Engineer: How does a binder grip a surface made largely of aromatic rings, alanines and glycines, with little charge to pair against? That is the problem at this site on a DUF7015 domain-containing protein from Chitinophagaceae, and the starting point is an 85-residue minibinder.

Target: MYLYQLPANWYTIVPAAGIVKTGGQGGNYTVTFAPGEFAKQIEINIPDATVLDPSNLYALAFTITTIDATGKISQVANSVILQIGAKNNYDGVYTDDFCNYHPSSNPGYTCASTEVELITTGANACKIYWPLAGAFAQPSILGGGFSYFGAQEPEYTVNPSTFAVTVQNAYVGATTFYTMSAGYNSHYDPPSKTFYVKYGYNNPGGVFDPAATREWTQTLKYTGPR

Starting binder: MEITVEELKKLLKYAYEKGLLKISPSTFKAILKKIDKMESVTIEVDPKKNYIRIKLTRKDEKGNEKNLILFIEKDGEINPIQFEQ

Folding the sequences together gives this model.
């Protein structure tokens, strides 16, 4: 994993009382504390998050270089490094309440619940990450236990105008997914921050076939930032 | 057939590097981490089903057996992956 320096033209420091930019690329700032003030917050704004590559971790460092005559700068604790990753409106931790169908390994279409993360891959797209697996994967029940498919990395795309959701396999050259739009309204609900999705494979055209269909019906409810 | 965990890792790394496995990069990395925790490996070839079943086991601190099971289909797809309870 590599940390990439956040380019200076990709962010701004939000103006605030006592925080004044004094020059330089990336910026030099003078921080002035009012009487009785013991802490100040520096707010960082990234106006266009789409410039960030979701596969990269970016870093922004702050170093104290000067102080007024009454203070001293620590020789060993004069800097902080912030790690910054791209997150769209859908990025976060979710409860995945899912049911899945598999003709031989889960014909009962049984259900379970587990924690997942939706990790930004584009302005309106996320891949599902399963912490228990340590991988991008759709949680599944096969043979009575938790399981998943090694050549499947589901990627959810939200239409920003209609909130319709489609799911594609981000692992190229393997399983092709079908989202069930005609028989199920796969969508995101902004007020509840909840995804309602049905998708599967081996059923082109979206008509359920008990001998062939592999399918998931899920509700992803947002629980917090990751 | 039994092999060591280290022998299995070498075989899987070789197969992955040669493009013989259909498995996502994130899943392959995760499997290697889980394999490092395992104590024994059994490999079965099922002539009826055209796949290789790899069962890795360990004992937890209470002595209970924990399993990771991989199925490798003839086209190299690792599918499904069943993991320890």
């Amino acid at each position: 994993m590599y940390l990439y320096q956040l380019p200076a033209n990709w962010y701004t420091i939000v103006p605030a009382a006592g925080i004044v930019k004094t020059g330089g690329q990336g910026g030099n700032y003078t921080v002035t504390f009012a009487p009785g003030e013991f802490a100040k917050q520096i707010e960082i704004n990234i106006p266009d998050a789409t410039v960030l590559d979701p596969s990269n971790l970016y870093a922004l460092a702050f170093t104290i270089t000067t102080i007024d005559a009454t203070g001293k700068i620590s020789q060993v604790a004069n800097s902080v490094i912030l790690q910054i990753g791209a997150k769209n409106n859908y990025d976060g931790v979710y409860t995945d309440d899912f049911c899945n169908y598999h003709p031989s390994s889960n014909p009962g279409y049984t259900c379970a619940s587990t924690e997942v993360e939706l990790i930004t891959t584009g302005a309106n797209a996320c891949k599902i990450y399963w912490p228990l697996a340590g991988a991008f994967a759709q949680p599944s029940i096969l043979g009575g236990g938790f399981s998943y498919f090694g050549a499947q990395e589901p990627e959810y795309t939200v239409n920003p105008s209609t909130f319709a959701v489609t799911v594609q396999n981000a692992y190229v050259g393997a399983t092709t997914f079908y989202t069930m739009s005609a028989g199920y309204n796969s969508h995101y609900d902004p007020p509840s921050k909840t995804f309602y999705v049905k998708y599967g494979y081996n059923n082109p055209g979206g008509v359920f076939d008990p001998a062939a269909t592999r399918e998931w019906t899920q509700t992803l409810k947002y629980t917090g930032p990751r | 057939m039994e092999i060591t965990v280290e022998e299995l890792k070498k075989l899987l790394k070789y197969a992955y590097e040669k493009g013989l496995l259909k498995i996502s990069p994130s899943t392959f990395k995760a499997i290697l981490k889980k394999i490092d925790k395992m104590e024994s490996v059994t490999i079965e070839v099922d002539p009826k089903k055209n796949y290789i079943r790899i069962k890795l086991t360990r004992k937890d601190e209470k002595g209970n057996e924990k399993n990771l099971i991989l199925f490798i289909e003839k086209d190299g797809e690792i599918n499904p992956i069943q993991f320890e309870q």

Analyst: The structures and binding effects discussed here are all computed, not measured. The binder's second helix and the loop before it lie against the target's Gly134, Phe136, Gly150, Glu153 and Tyr171. Its fourth strand runs alongside the target's Phe146 to Phe149. Each candidate is compared with the parent, the best design up to that point.

Engineer: Take the binder's Phe83 to Lys. The phenylalanine, in the fourth strand, rests against the target's Trp130, Ala133, Phe146 and Tyr148. What happens?

Analyst: Predicted binding is much weaker, and no reliable bound arrangement emerges. Lysine probably cannot fill this aromatic patch as a flat ring does, and its charge would be costly to shield from water.

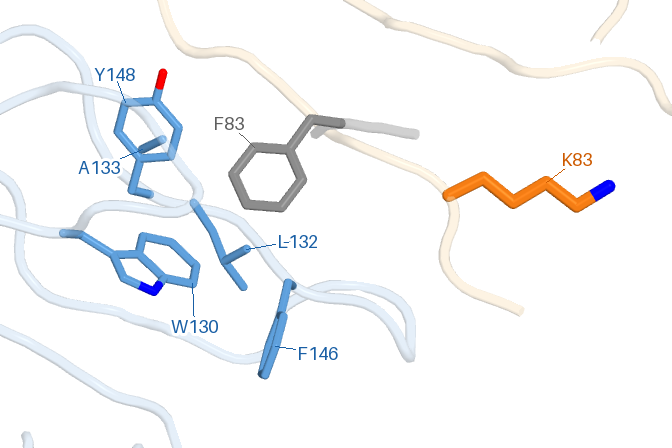
Phe83 to Lys, overlaid on the parent's pose near Trp130, Phe146 and Tyr148, with the old side chain gray, the new one orange and target residues blue. Only one of the repeated predictions is pictured each time, with dashes for its possible hydrogen bonds; the text counts only contacts that most of the models share.

Engineer: What about Ala30 to Ser? That alanine, in the binder's second helix, touches the target's Gly134.

Analyst: The replacement is predicted to be highly damaging, leaving the binder's placement uncertain. Glycine lets a helix approach very closely, so even an added hydroxyl may lack room, or a partner to make up for the water it sheds.

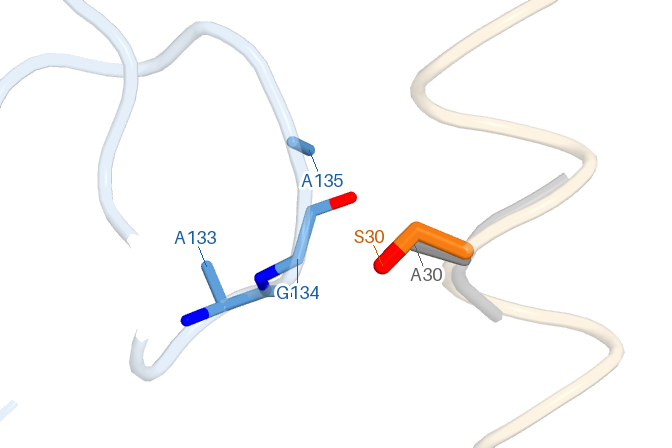
Ala30 to Ser, overlaid on the parent's pose beside the target's Ala133, Gly134 and Ala135.

Engineer: Phe71, in the binder's third strand, has no consistent contact with the target. How does Phe71 to Lys fare?

Analyst: It is expected to be a far weaker binder, with no dependable docking. Target contacts don't explain that. The ring may support the binder's own fold, which a charged side chain could disturb.

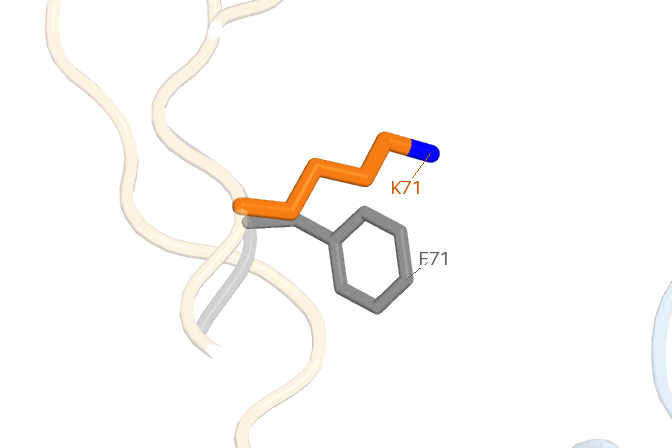
Phe71 to Lys in the binder, with no target residue near enough to be drawn.

Engineer: Back at the helix position facing the target's Gly134, what does Ala30 to Val do?

Analyst: Predicted binding falls sharply, and the complex is unresolved. Valine is nonpolar, so polarity cannot account for both this result and serine's. Both are larger than alanine and less favorable in a helix, which suggests a tight fit suited to a methyl group.

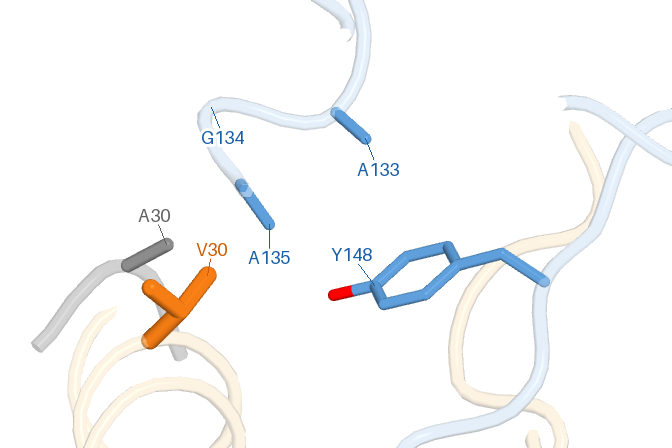
Ala30 to Val near the target's Ala133, Gly134, Ala135 and Tyr148.

Engineer: Asn79, in the binder's fourth strand, lies against the target's Phe149. And if it is lengthened, Asn79 to Gln?

Analyst: That is predicted to be severely damaging, and the new contacts cannot be read with confidence. The amide is retained but sits one carbon farther out, so the position may depend on asparagine's shorter reach.

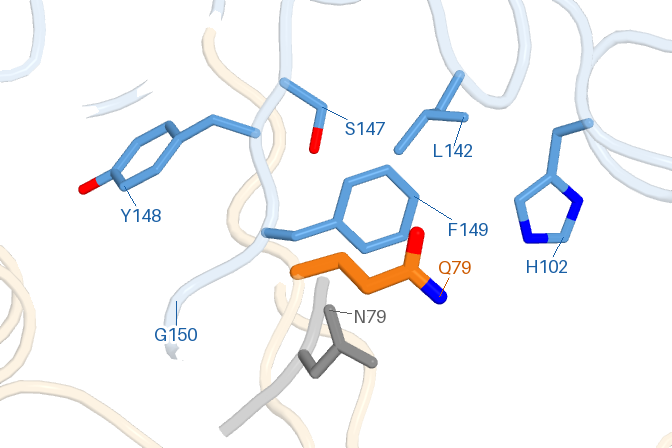
Asn79 to Gln among the target's Leu142, Ser147, Tyr148 and Phe149.

Engineer: Consider Phe83 to Tyr, where the binder's ring meets the target's Trp130, Ala133, Phe146 and Tyr148.

Analyst: This candidate is expected to be a much weaker binder, without a trustworthy pose. An aromatic ring alone seems insufficient. Tyrosine and lysine both end in a polar group, and the patch may have neither space nor a partner for one.

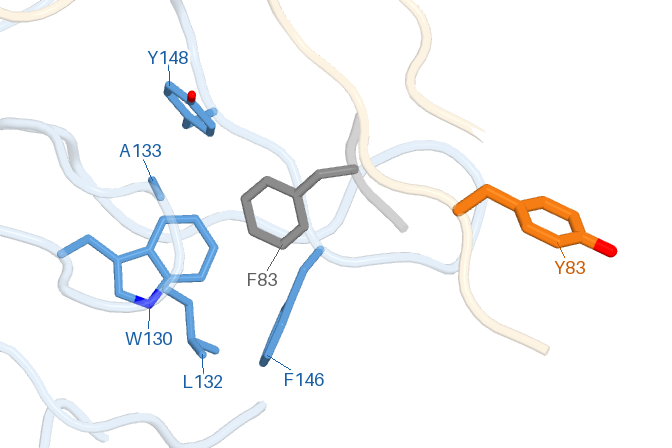
Phe83 to Tyr, overlaid on the parent's pose near the target's Trp130, Ala133, Phe146 and Tyr148.

Engineer: Glu77 sits in a binder loop and touches the target's Ala151. What comes of Glu77 to Ile?

Analyst: Predicted binding is far weaker, and the binder finds no well-defined position. A nonpolar neighbor might seem to invite isoleucine, so that contact explains little. Glutamate may instead help shape the loop, where the binder's Ile78 makes a backbone hydrogen bond with the target's Gly150.

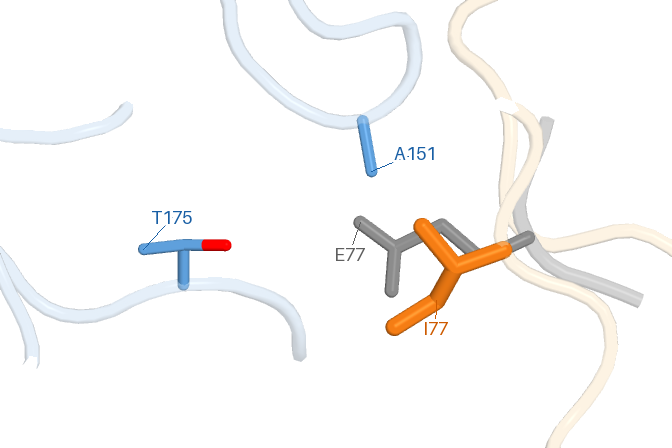
Glu77 to Ile beside the target's Ala151 and Thr175.

Engineer: In the loop before the binder's second helix, Ile23 touches the target's Gly150, and its backbone hydrogen-bonds to Tyr171. How does Ile23 to Val compare?

Analyst: Predicted binding is stronger, and this candidate becomes the parent. Valine keeps both interactions, so the contacts don't reveal the cause. It has isoleucine's branching with one carbon fewer, which may let the loop settle more comfortably.

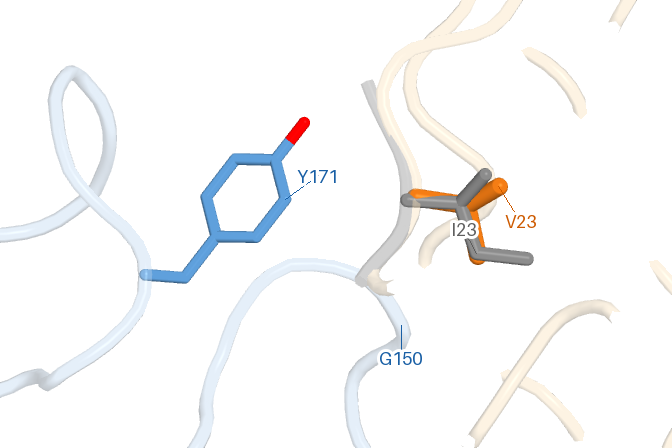
Ile23 to Val next to the target's Gly150 and Tyr171.

Engineer: With Val23 in place, what does Ala30 to Ser give? The alanine's partner is the target's Gly134.

Analyst: It is again predicted to be very damaging, with no credible docked structure. The same result in both parents suggests a local constraint that the loop replacement does not relieve.

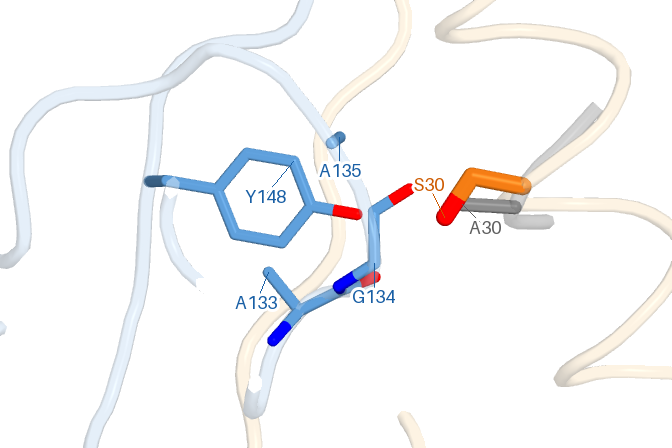
Ala30 to Ser, overlaid on the Val23 parent's pose near the target's Ala133, Gly134, Ala135 and Tyr148.

Engineer: The binder's Ser24, just before the helix, touches the target's Glu153 and Tyr171. It hydrogen-bonds to Glu153 and pairs backbone to backbone with Gly150. What about Ser24 to Asp?

Analyst: Expect a much weaker binder, whose placement is in doubt. Aspartate is bulkier and normally cannot donate a side-chain hydrogen bond, so it probably cannot reproduce serine's fit against Glu153. Repulsion between the carboxylates may add to the cost.

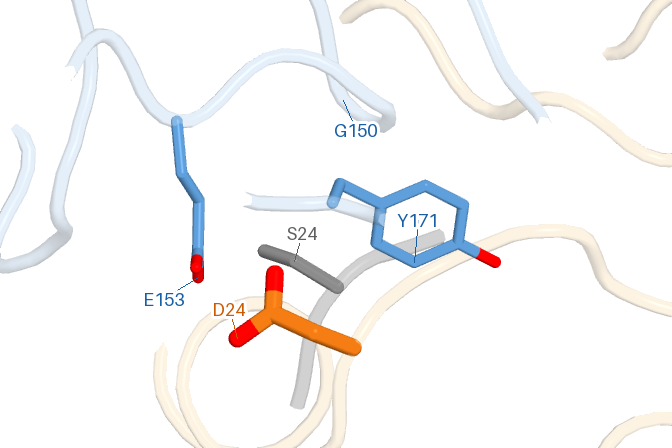
Ser24 to Asp, overlaid on the parent's pose near the target's Gly150, Glu153 and Tyr171.

Engineer: Ser26, in the binder's helix, touches the target's Ala135 and Phe136, and hydrogen-bonds to Glu153 and the Phe136 backbone. How does Ser26 to Lys do?

Analyst: Predicted binding is greatly weakened, and no convincing complex forms. Lysine could in principle pair with glutamate, but it is probably too long for a space where a short hydroxyl reaches both partners.

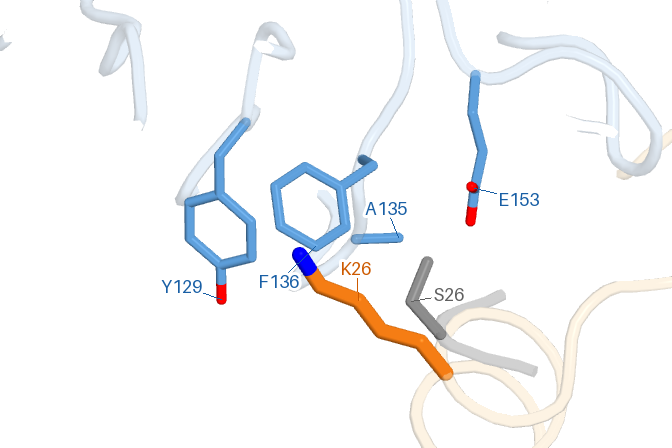
Ser26 to Lys, overlaid on the parent's pose near the target's Tyr129, Ala135, Phe136 and Glu153.

Engineer: Returning to the binder loop that touches the target's Ala151, what follows from Glu77 to Gln?

Analyst: The replacement is predicted to be strongly damaging. Gln77 keeps no lasting hold on the target, and farther along, the binder's Phe83 loses the backbone hydrogen bond it makes with the target's Phe146 in the parent. Glutamine and isoleucine both remove the negative charge, which may help position this loop and the following strand, though the contacts don't show how.

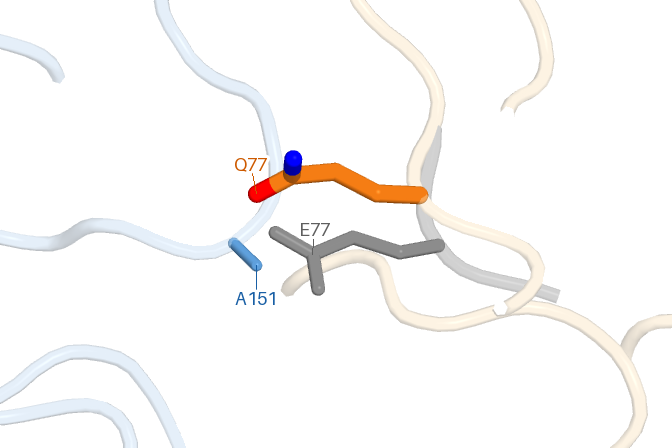
Glu77 to Gln beside the target's Ala151.

Engineer: Now Ser26 to Asn, at the binder serine that meets the target's Ala135, Phe136 and Glu153. What is the prediction?

Analyst: Binding is predicted to be far weaker, with the pose undetermined. Asparagine is neutral and can donate hydrogen bonds, yet it fares badly, as lysine does. The likely common cause is that both outgrow the space and misplace the donor.

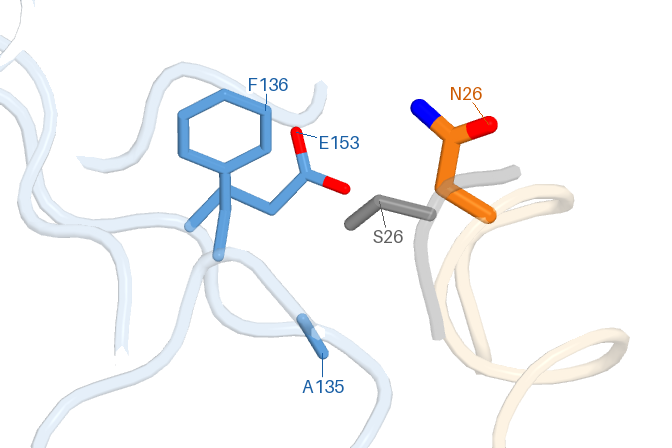
Ser26 to Asn near the target's Ala135, Phe136 and Glu153.

Engineer: And Ser24 to Asn, where the binder's serine engages the target's Gly150, Glu153 and Tyr171?

Analyst: This is expected to be a far weaker binder, and its contacts cannot be assigned reliably. Since the neutral amide suffers too, repulsion cannot be the whole explanation at this position. Serine's small size and hydroxyl geometry probably matter.

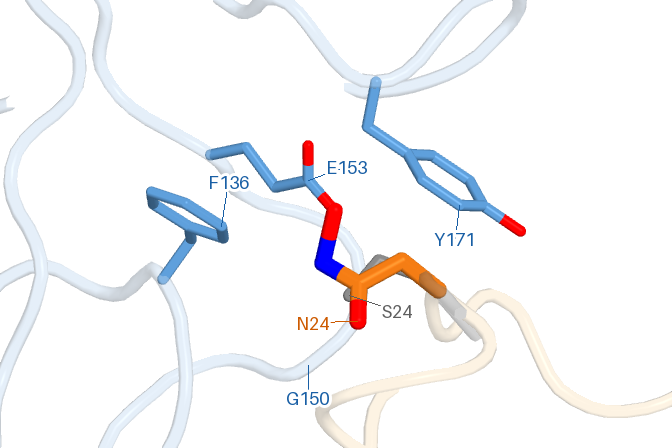
Ser24 to Asn among the target's Phe136, Gly150, Glu153 and Tyr171.

Engineer: Thr27, in the binder's second helix, rests against the target's Tyr148 and Gly150. What does Thr27 to Ala change?

Analyst: It is predicted to be advantageous, and it joins Val23 in the parent. Ala27 still touches Gly150 but no longer reaches Tyr148. Threonine's hydroxyl has no evident hydrogen bond to the target, and alanine favors helices, so the smaller residue may allow a steadier, closer fit despite the lost contact.

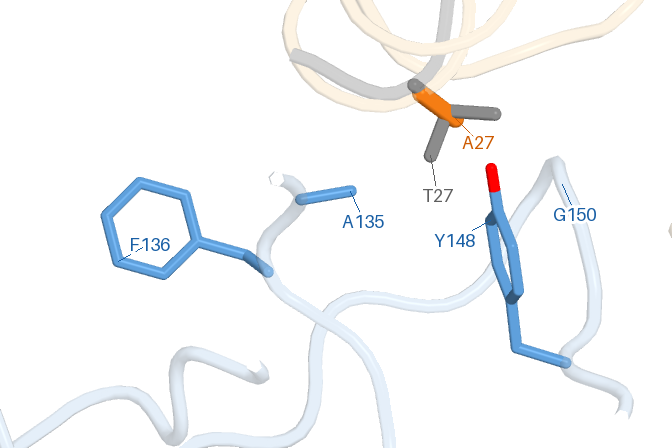
Thr27 to Ala near the target's Ala135, Phe136, Tyr148 and Gly150.

Engineer: Gln82, in the binder's fourth strand, only grazes the target's Leu142, Phe146 and Ser147. How about Gln82 to Val?

Analyst: Predicted binding is much weaker, and the docking becomes unreliable. Valine generally suits strands, and such light contacts don't explain the loss. Branching close to the backbone might crowd the neighboring target strand.

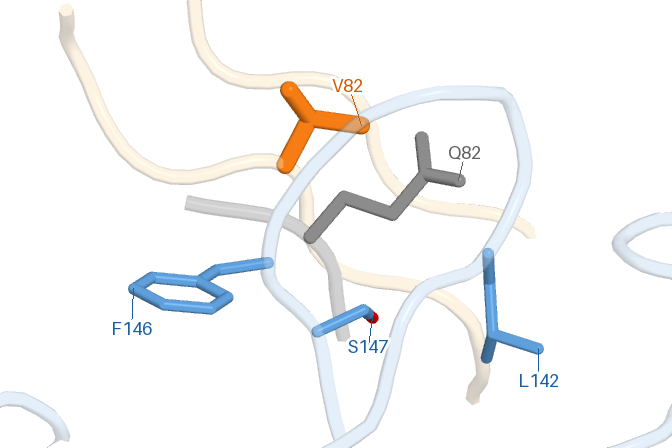
Gln82 to Val beside the target's Leu142, Phe146 and Ser147.

Engineer: Which design comes out best overall?

Analyst: The one carrying Ile23 to Val and Thr27 to Ala. Its predicted binding is far stronger than the starting binder's, and its interface is modelled with confidence.

Final binder: MEITVEELKKLLKYAYEKGLLKVSPSAFKAILKKIDKMESVTIEVDPKKNYIRIKLTRKDEKGNEKNLILFIEKDGEINPIQFEQ

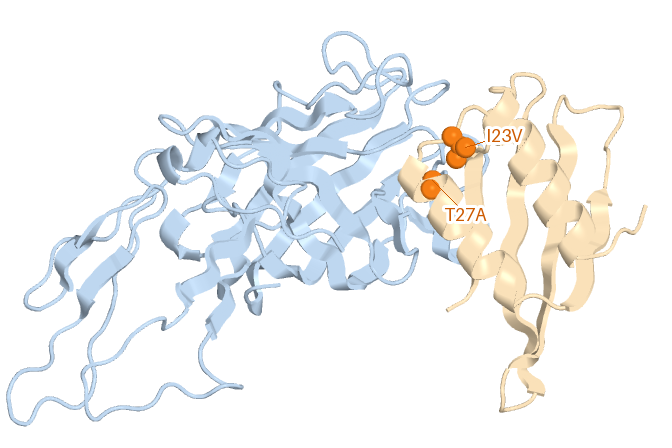
The whole final complex, with the target pale blue, the binder pale orange and the replaced side chains, Val23 and Ala27, as orange spheres.

Engineer: So what does this target want from a binder?

Analyst: The predictions favor small side chains along the helix and its preceding loop. The binder's Val23 and Ala27 meet the target's Gly150, and Ala30 meets Gly134. Ser24 and Ser26 supply compact hydroxyls for the target's Glu153, with Ser26 also reaching the Phe136 backbone.

On the strand side, they favor backbone pairing, from the binder's Ile78, Ile81 and Phe83 to the target's Gly150, Tyr148 and Phe146 respectively. Position 83 is best served by a nonpolar ring against the target's Trp130, Phe146 and Tyr148. The binder's Pro25, Pro80 and Lys34 also engage the target, at Tyr171, Leu142 and the Leu132 backbone, but their preferences are untested.

The predictions argue against enlarging binder positions 24, 26 and 30, lengthening Asn79, or putting a polar tip at 83. They also favor keeping Phe71, Glu77 and Gln82, since little contact with the target does not make a residue free to replace.